Researcher: The target is the heavy metal-associated domain-containing protein from Pigmentibacter, and the binder is a nanobody.
Target sequence: MFEKLKELFKKDSIENVSVFTLNIEGMNCNSCVNKISKELNSVRVISKYSVFLDKKLVVIEIKDENKIDEVINVINNLGYKVKLLN
Starting nanobody, with both chains numbered sequentially: QVQLVESGGGLVQAGGSLRLSCAASGFTTNSYIVHWYRQAPGKEREWVAAIYAINGRTHYADSVKGRFTISRDNAKNTVYLQMNSLKPEDTAVYYCNVLDWGGSPIGYDYWGQGTQVTVSS

The predicted pose of the binder on its target:
Amino acid sequence: MFEKLKELFKKDSIENVSVFTLNIEGMNCNSCVNKISKELNSVRVISKYSVFLDKKLVVIEIKDENKIDEVINVINNLGYKVKLLN
Amino acid sequence: QVQLVESGGGLVQAGGSLRLSCAASGFTTNSYIVHWYRQAPGKEREWVAAIYAINGRTHYADSVKGRFTISRDNAKNTVYLQMNSLKPEDTAVYYCNVLDWGGSPIGYDYWGQGTQVTVSS
Repeated sequence: MFEKLKELFKKDSIENVSVFTLNIEGMNCNSCVNKISKELNSVRVISKYSVFLDKKLVVIEIKDENKIDEVINVINNLGYKVKLLN
Repeated sequence: QVQLVESGGGLVQAGGSLRLSCAASGFTTNSYIVHWYRQAPGKEREWVAAIYAINGRTHYADSVKGRFTISRDNAKNTVYLQMNSLKPEDTAVYYCNVLDWGGSPIGYDYWGQGTQVTVSS
């Protein structure tokens, strides 16, 4: 009973939201932004993101920080070189 | 409307300290990152430090780690850069920059006017 109750309280209190900043080499134009945005919109663990073309950055809020490599791989597979800055 | 005002620059001897301030107004959420950049004469602007408003996480350029500390006062909506053990190579105009990532898919950034830091040998 107590152990089961402890697990329920842990579950109710544990939405960890992490924010990452990625440098995107090769993101030089609006069509790059559109391509990246289209892929990011399909990634379910992303709760929100913003693209900063002038700075070649994407800021991504994700629900599971252990999945940041999945996000990096999605962008790499589009042909961009991605560096995690945080 | 978003406004950024830097202050705290000045002349200081090598080994000394200064604290810069960036007062931010007009933000409606904590979905922003405050950066400090600096630009020395004849050089490109370089990144110095960052603080995430949402969770307080901080990051530093290697050249300032251990000497500079970025912090945020939520009540005043002000970000500070404490600069210790200053060197002549820290001489630059220091700029506050905010990345607003609250909107989608396009983020916006804002710049302050800059504050001069001069470190004499």

Modeller: Everything said here about structures, contacts and binding is computed, not measured: plausible, but untested in any experiment.

Researcher: The first candidate carries one substitution in CDR3, W101Y. What does Trp101 do beforehand, and what changes?

Modeller: Trp101 packs against the target's Val19, Lys48, Phe52, Val59 and Glu61, and its backbone hydrogen-bonds to Ser50. With tyrosine there, the nanobody is a better predicted binder, so W101Y is carried forward. Tyr101 keeps the backbone bond and all the packing except that on Glu61. A likely reason is that a somewhat smaller aromatic ring with a polar hydroxyl suits a patch that mixes greasy and charged residues.

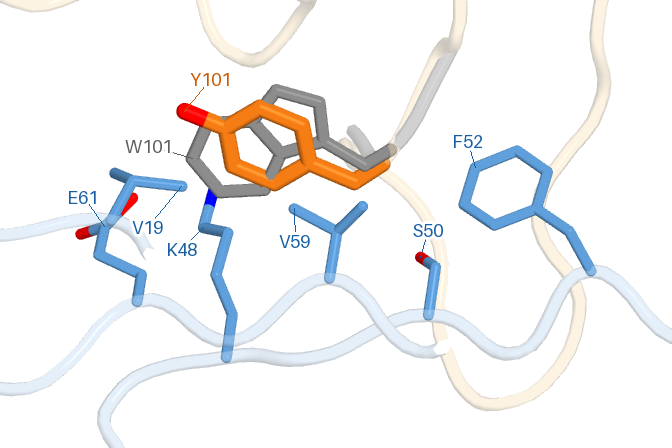
Close-up of W101Y, with the old side chain in gray, the new one in orange and target residues Val19, Lys48, Ser50, Phe52, Val59 and Glu61 in blue. Dashes in these pictures mark polar contacts in a single prediction; some don't hold up in repeat predictions, and the text doesn't count them.

Researcher: Next come N55F in CDR2 and P105I in CDR3, together. What are the original residues touching?

Modeller: The Asn55 side chain hydrogen-bonds to the backbone of the target's Val17, in a loop. Pro105 packs on Tyr49 and pairs backbone to backbone with Val51. Predicted binding is essentially unchanged, and the running best stays as it is. Phe55 swaps its hydrogen bond for packing on Val17 and Ser18, while Ile105 keeps both of proline's contacts. Perhaps the added greasy surface at 55 roughly offsets the lost polar contact.

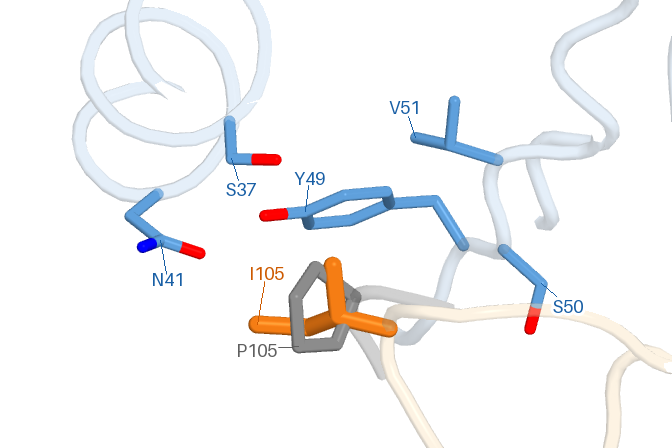
Close-up of P105I, with target residues Ser37, Asn41, Tyr49, Ser50 and Val51.

Researcher: And Y52V in CDR2 with G107W in CDR3?

Modeller: In the running best, Tyr52 packs on Val19 and hydrogen-bonds to Thr21 and Asn86. Gly107 contributes through its backbone, which pairs with that of Val51. This pair is computed to be strongly unfavorable, and neither substitution is kept. The model no longer finds a reliable placement for the nanobody, so there are no new contacts to read. Valine is too small and nonpolar to replace tyrosine's hydrogen bonds, and tryptophan adds great bulk where glycine has no side chain; either could be to blame, and the pair doesn't say which.

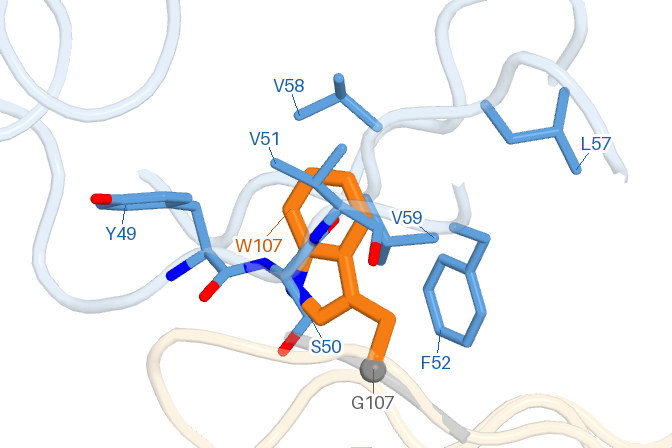
Close-up of G107W, the variant laid onto the earlier design's pose, with target residues Tyr49, Ser50, Val51, Phe52, Leu57, Val58 and Val59.

Researcher: Position 101 comes up again, as Y101N, alongside I106W. Both are in CDR3. What happens?

Modeller: Tyr101 is the broad contact described above, reaching Val19, Lys48, Phe52 and Val59, while Ile106 only grazes Val33, Ser50 and Val51. Predicted affinity falls, and the running best is retained. The nanobody settles in a different pose. There Trp106 packs on Lys48, Tyr49, Ser50 and Glu61 and hydrogen-bonds to Ser50, but Asn101 has only slight contact with Val19 and Thr21. Asparagine is small and not aromatic, so it probably cannot cover what tyrosine covers, though the effect of I106W isn't separated out.

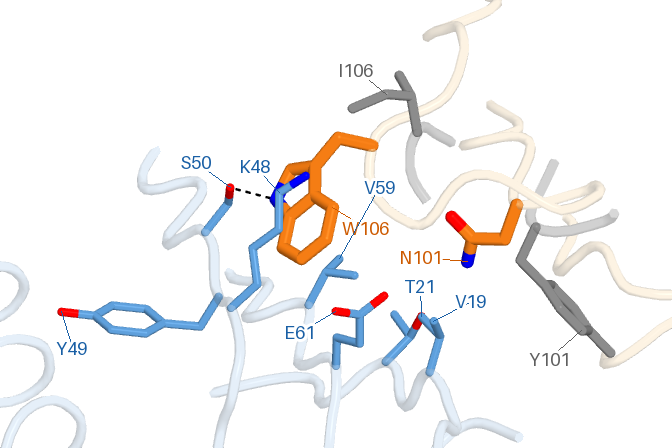
Close-up of Y101N and I106W, the old binder laid onto the new pose, with target residues Val19, Thr21, Lys48, Tyr49, Ser50, Val59 and Glu61.

Researcher: What about L99M with S104V, also in CDR3?

Modeller: Leu99 packs on Phe52 and Lys55, and the Ser104 side chain hydrogen-bonds to the backbone of Tyr49. The two substitutions are predicted to be harmless together, but they bring no gain and are not adopted. Met99 keeps leucine's contacts and adds Leu57; Val104 gives up the hydrogen bond and packs on Lys48 and Tyr49. Elsewhere, Tyr37 and Asn97 gain hydrogen bonds to Lys55, while Ile54 and Asn55 lose their contacts with Val17. Methionine is, like leucine, a sizable nonpolar side chain, which fits the even result.

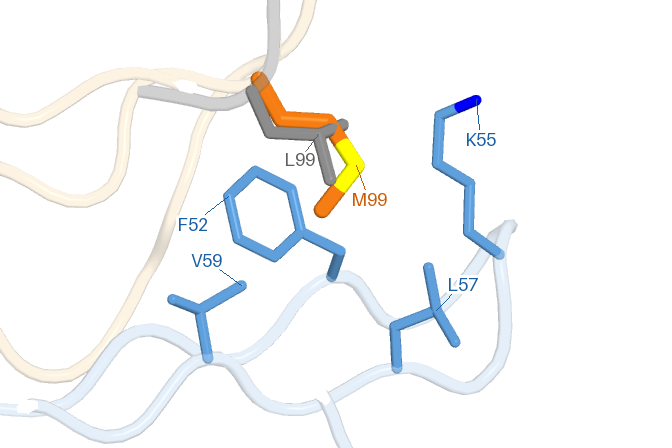
Close-up of L99M, with target residues Phe52, Lys55, Leu57 and Val59.

Researcher: Then Y108M alone. Does Tyr108 matter at the interface?

Modeller: Only marginally, since it just brushes Phe52. The candidate comes out level with the running best, which remains in place. Met108 brushes Phe52 in the same way. Tyr52 gains packing on Asn86, and Ile54 loses its packing on Val17. With so little contact at 108 before or after, a small effect is unsurprising.

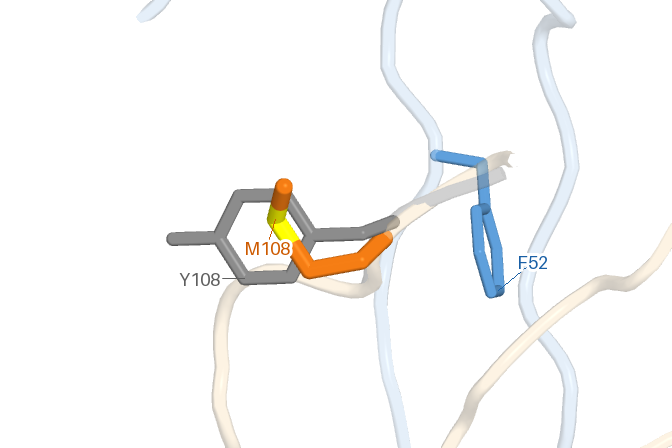
Close-up of Y108M, with target residue Phe52.

Researcher: Does leucine behave the same way? The next candidate has Y108L plus R57N in CDR2.

Modeller: Arg57 has no steady contact with the target, and Tyr108 has the slight one just described. Even so, this is a poorer predicted binder, and both substitutions are dropped. Asn57 also lacks a steady contact, and Leu108 still only brushes Phe52. Ile54 and Asn55 lose their contacts with Val17, which may contribute, but the same losses appear with L99M and S104V at no predicted cost. The contacts therefore don't really explain the drop.

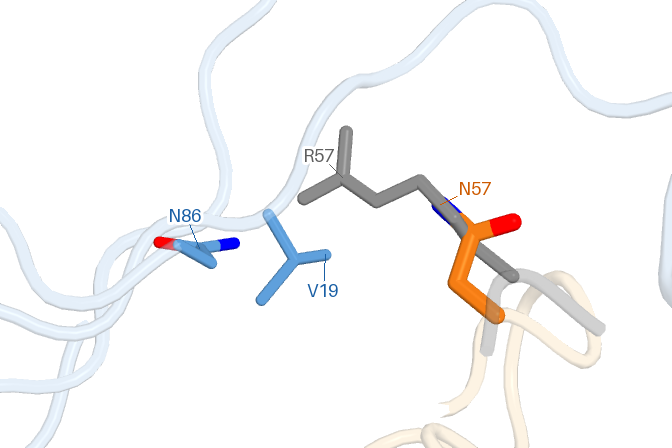
Close-up of R57N, with target residues Val19 and Asn86.

Researcher: P105S comes next, on its own. Can a small polar residue stand in for Pro105?

Modeller: Pro105 packs on Tyr49 and pairs with the backbone of Val51. Replacing it leaves predicted binding unchanged, so the running best keeps its proline. Ser105 makes both of the same contacts. Nearby, the backbone bond to Ser50 passes from Gly103 to Ser104, whose side chain lets go of the Tyr49 backbone. Since the contacts at 105 survive, the backbone pairing probably matters more here than the side chain's character.

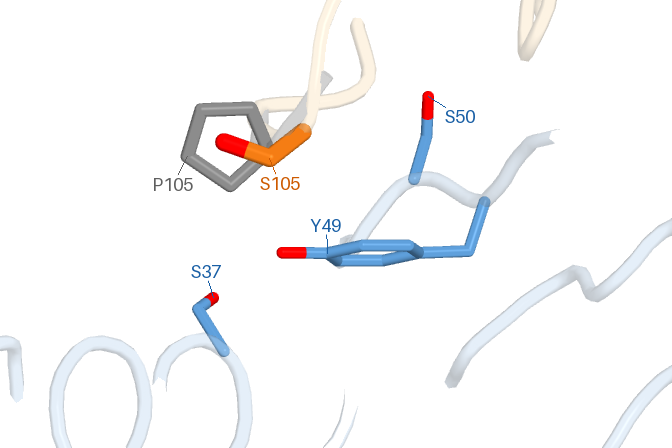
Close-up of P105S, with target residues Ser37, Tyr49 and Ser50.

Researcher: Now R57N again, this time with S104G.

Modeller: Arg57 is still without a steady contact, and Ser104 has its side-chain hydrogen bond to the Tyr49 backbone. Neither a gain nor a loss of any note is predicted, and the running best stands. Gly104 has no side chain to make the old bond, but its backbone now bonds to Ser50, taking over from Gly103. One polar contact replaces another, which may be why the balance holds.

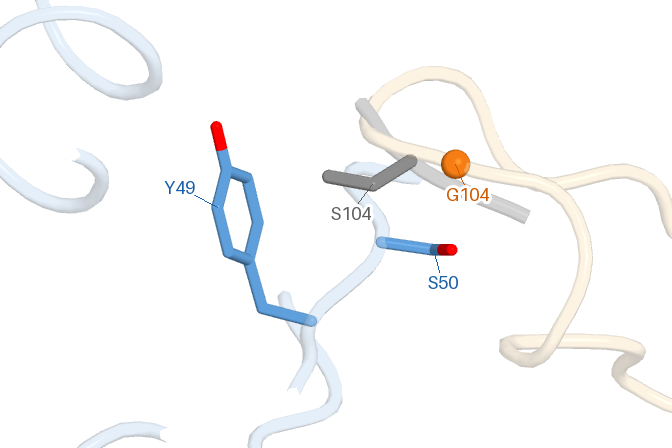
Close-up of S104G, with target residues Tyr49 and Ser50.

Researcher: Y101Q with S104Y?

Modeller: That replaces Tyr101 with its wide packing, and Ser104 with its bond to the Tyr49 backbone. The pair is predicted to be harmful, and it goes no further. The pose shifts. Gln101 packs on Val19 and hydrogen-bonds to that residue's backbone and to Thr21 and Asn86, while Tyr104 finds no steady contact. Glutamine is polar but lacks an aromatic ring, so new hydrogen bonds may not make up for the lost packing; S104Y could also play a part.

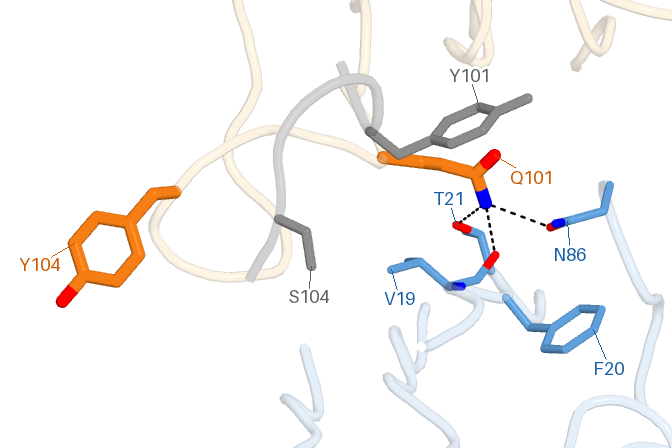
Close-up of Y101Q and S104Y, the old binder laid onto the new pose, with target residues Val19, Phe20, Thr21 and Asn86.

Researcher: S104G returns, now paired with Y52R. What does Tyr52 offer that arginine would have to replace?

Modeller: Tyr52 packs on Val19 and hydrogen-bonds to Thr21 and Asn86. Predicted affinity rises with this pair, and both substitutions join the running best. The Arg52 side chain still packs on Val19 and hydrogen-bonds to the backbones of Val19 and Asn86. Gly104 again bonds to Ser50 through its backbone, Ile33 adds packing on Val19, and Tyr101 now both packs on and hydrogen-bonds to Glu61. Arginine's long, polar side chain suits those backbone partners. S104G looks neutral beside R57N, which points toward Y52R, but Y52R is never isolated.

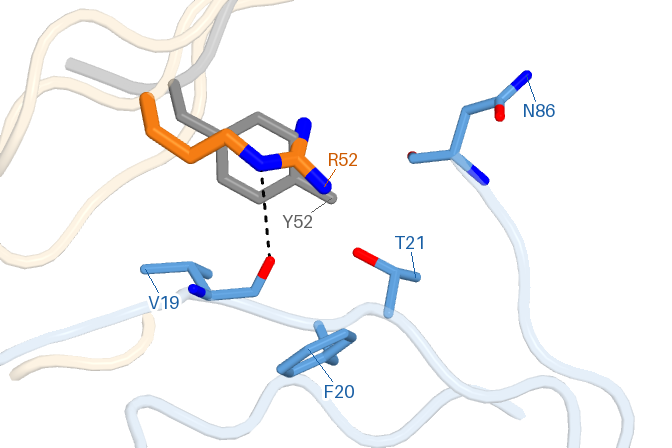
Close-up of Y52R, with target residues Val19, Phe20, Thr21 and Asn86.

Researcher: On that new background, what do H59L in CDR2 and G104T do?

Modeller: His59 packs on Asn86, and Gly104 has its backbone bond to Ser50. Predicted binding is sharply reduced, so neither is accepted. Yet Leu59 still packs on Asn86, Thr104 packs on Tyr49 and hydrogen-bonds to its backbone, and Gly103 picks up the bond to Ser50. The contacts give no clear reason for so large a fall, nor do they show which substitution is responsible.

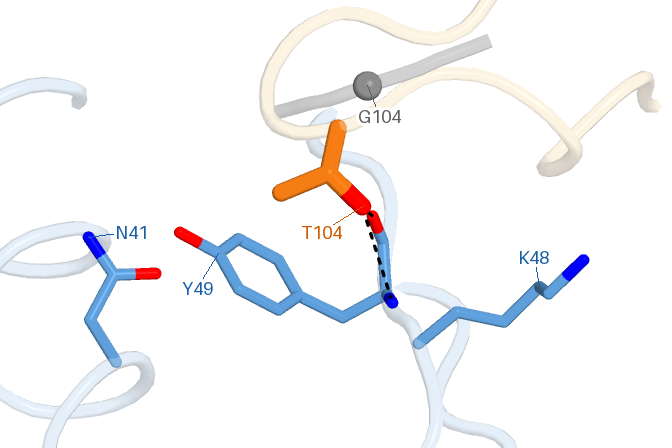
Close-up of G104T, with target residues Asn41, Lys48 and Tyr49.

Researcher: Y101S is a single substitution. How much rests on Tyr101 now?

Modeller: It packs on Val19, Lys48, Phe52, Val59 and Glu61, hydrogen-bonds to Glu61, and bonds to Ser50 through its backbone. Serine makes a far poorer predicted binder, and Tyr101 stays. No dependable pose emerges, so Ser101 has no contacts to describe. Serine retains a hydroxyl but loses the bulk and the ring, which suggests that the hydroxyl alone is not enough.

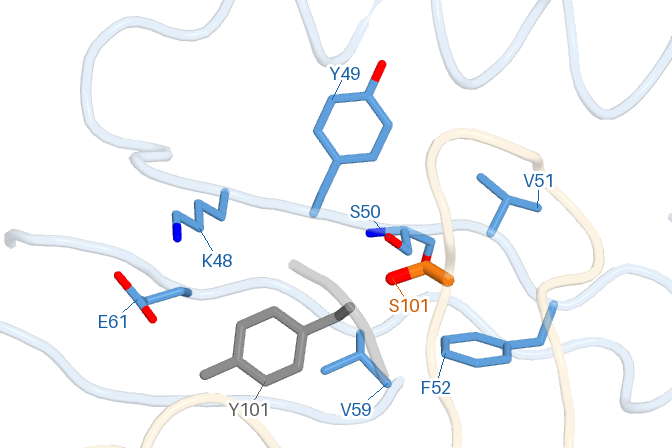
Close-up of Y101S, the variant laid onto the earlier design's pose, with target residues Lys48, Tyr49, Ser50, Val51, Phe52, Val59 and Glu61.

Researcher: And L99I with G102T?

Modeller: Leu99 packs on Phe52 and Lys55, and Gly102 lightly touches Lys48 and Ser50. Together the changes are computed to be highly unfavorable, and the running best is kept. Both new residues hold the old contacts, and Arg57 even gains a salt bridge with Glu65. However, Ile33 loses its packing on Val59 and Pro105 its packing on Tyr49. Those losses may contribute, but they don't identify the culprit.

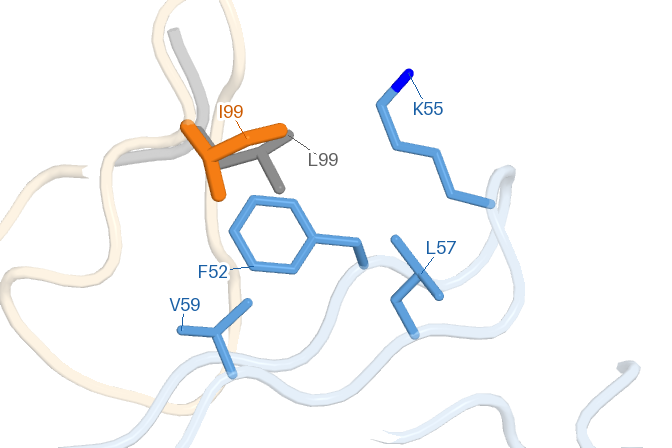
Close-up of L99I, with target residues Phe52, Lys55, Leu57 and Val59.

Researcher: Would a greasy residue do at 101? The candidate is Y101V.

Modeller: The tyrosine it replaces has the same packing and hydrogen bonds as before. A large drop in predicted binding follows, and the substitution is rejected. Once more the nanobody has no trustworthy placement. Valine is nonpolar but small, with neither ring nor hydroxyl, so greasiness alone seems insufficient here.

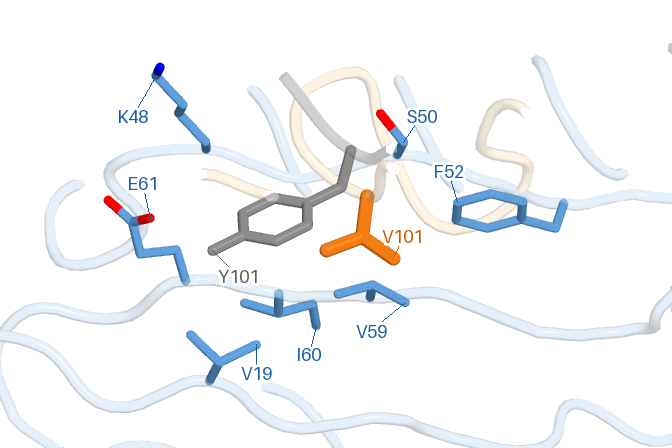
Close-up of Y101V, the variant laid onto the earlier design's pose, with target residues Val19, Lys48, Ser50, Phe52, Val59, Ile60 and Glu61.

Researcher: What about I54F, in CDR2?

Modeller: Ile54 packs on Val17. Phenylalanine is predicted to be very harmful, and isoleucine remains. Phe54 still packs on Val17, but its neighbors lose contacts: Ile33 with Val19, Asn55 with the Val17 backbone, and Tyr101 with Glu61. The larger ring may crowd the spot and disturb them.

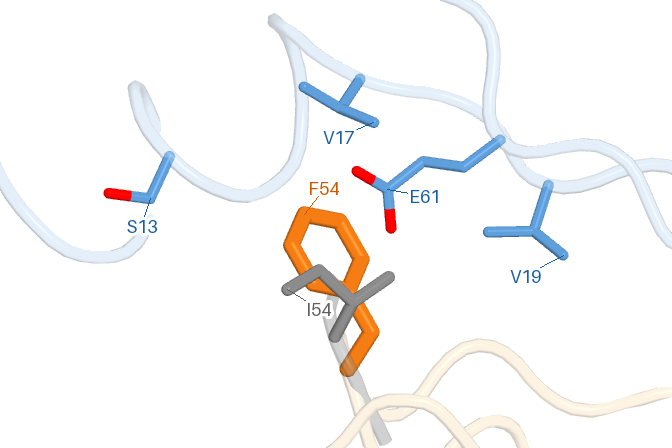
Close-up of I54F, with target residues Ser13, Val17, Val19 and Glu61.

Researcher: Which design is best overall, then?

Modeller: The one carrying W101Y, Y52R and S104G, which is a far better predicted binder than the starting nanobody.
Best design: QVQLVESGGGLVQAGGSLRLSCAASGFTTNSYIVHWYRQAPGKEREWVAAIRAINGRTHYADSVKGRFTISRDNAKNTVYLQMNSLKPEDTAVYYCNVLDYGGGPIGYDYWGQGTQVTVSS

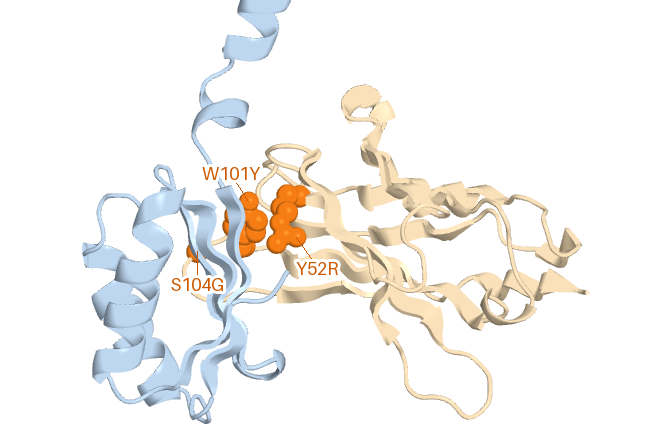
The whole final complex, with the target in pale blue, the nanobody in pale orange and the side chains that differ from the start shown as orange spheres.

Researcher: What does this target want from a binder?

Modeller: The predictions favor a large aromatic residue with a hydroxyl at 101, set among Val19, Lys48, Phe52, Val59 and Glu61. Tyrosine outranks tryptophan there, and every candidate with asparagine, glutamine, serine or valine does worse, though the first two come with partners. At 52, they favor a long, polar side chain that reaches the backbones of Val19 and Asn86, with the caveat that arginine arrives alongside S104G.

Around these, CDR3 lies along the target's Tyr49 to Val51 strand, largely through backbone bonds from 104, 105 and 107. Proline and serine are interchangeable at 105, and glycine suits 104. Bulk at 104 or 107 is best treated with caution, since it appears only in losing pairs. At 99, leucine packs well on Phe52 and Lys55; methionine is tolerated in a pair, while isoleucine appears only in a poor one. At 54, isoleucine fits against Val17 and phenylalanine is best avoided. Position 108 accepts methionine, but leucine is doubtful. Finally, keeping the old contacts is no guarantee: several candidates do so and are still predicted to bind much less well.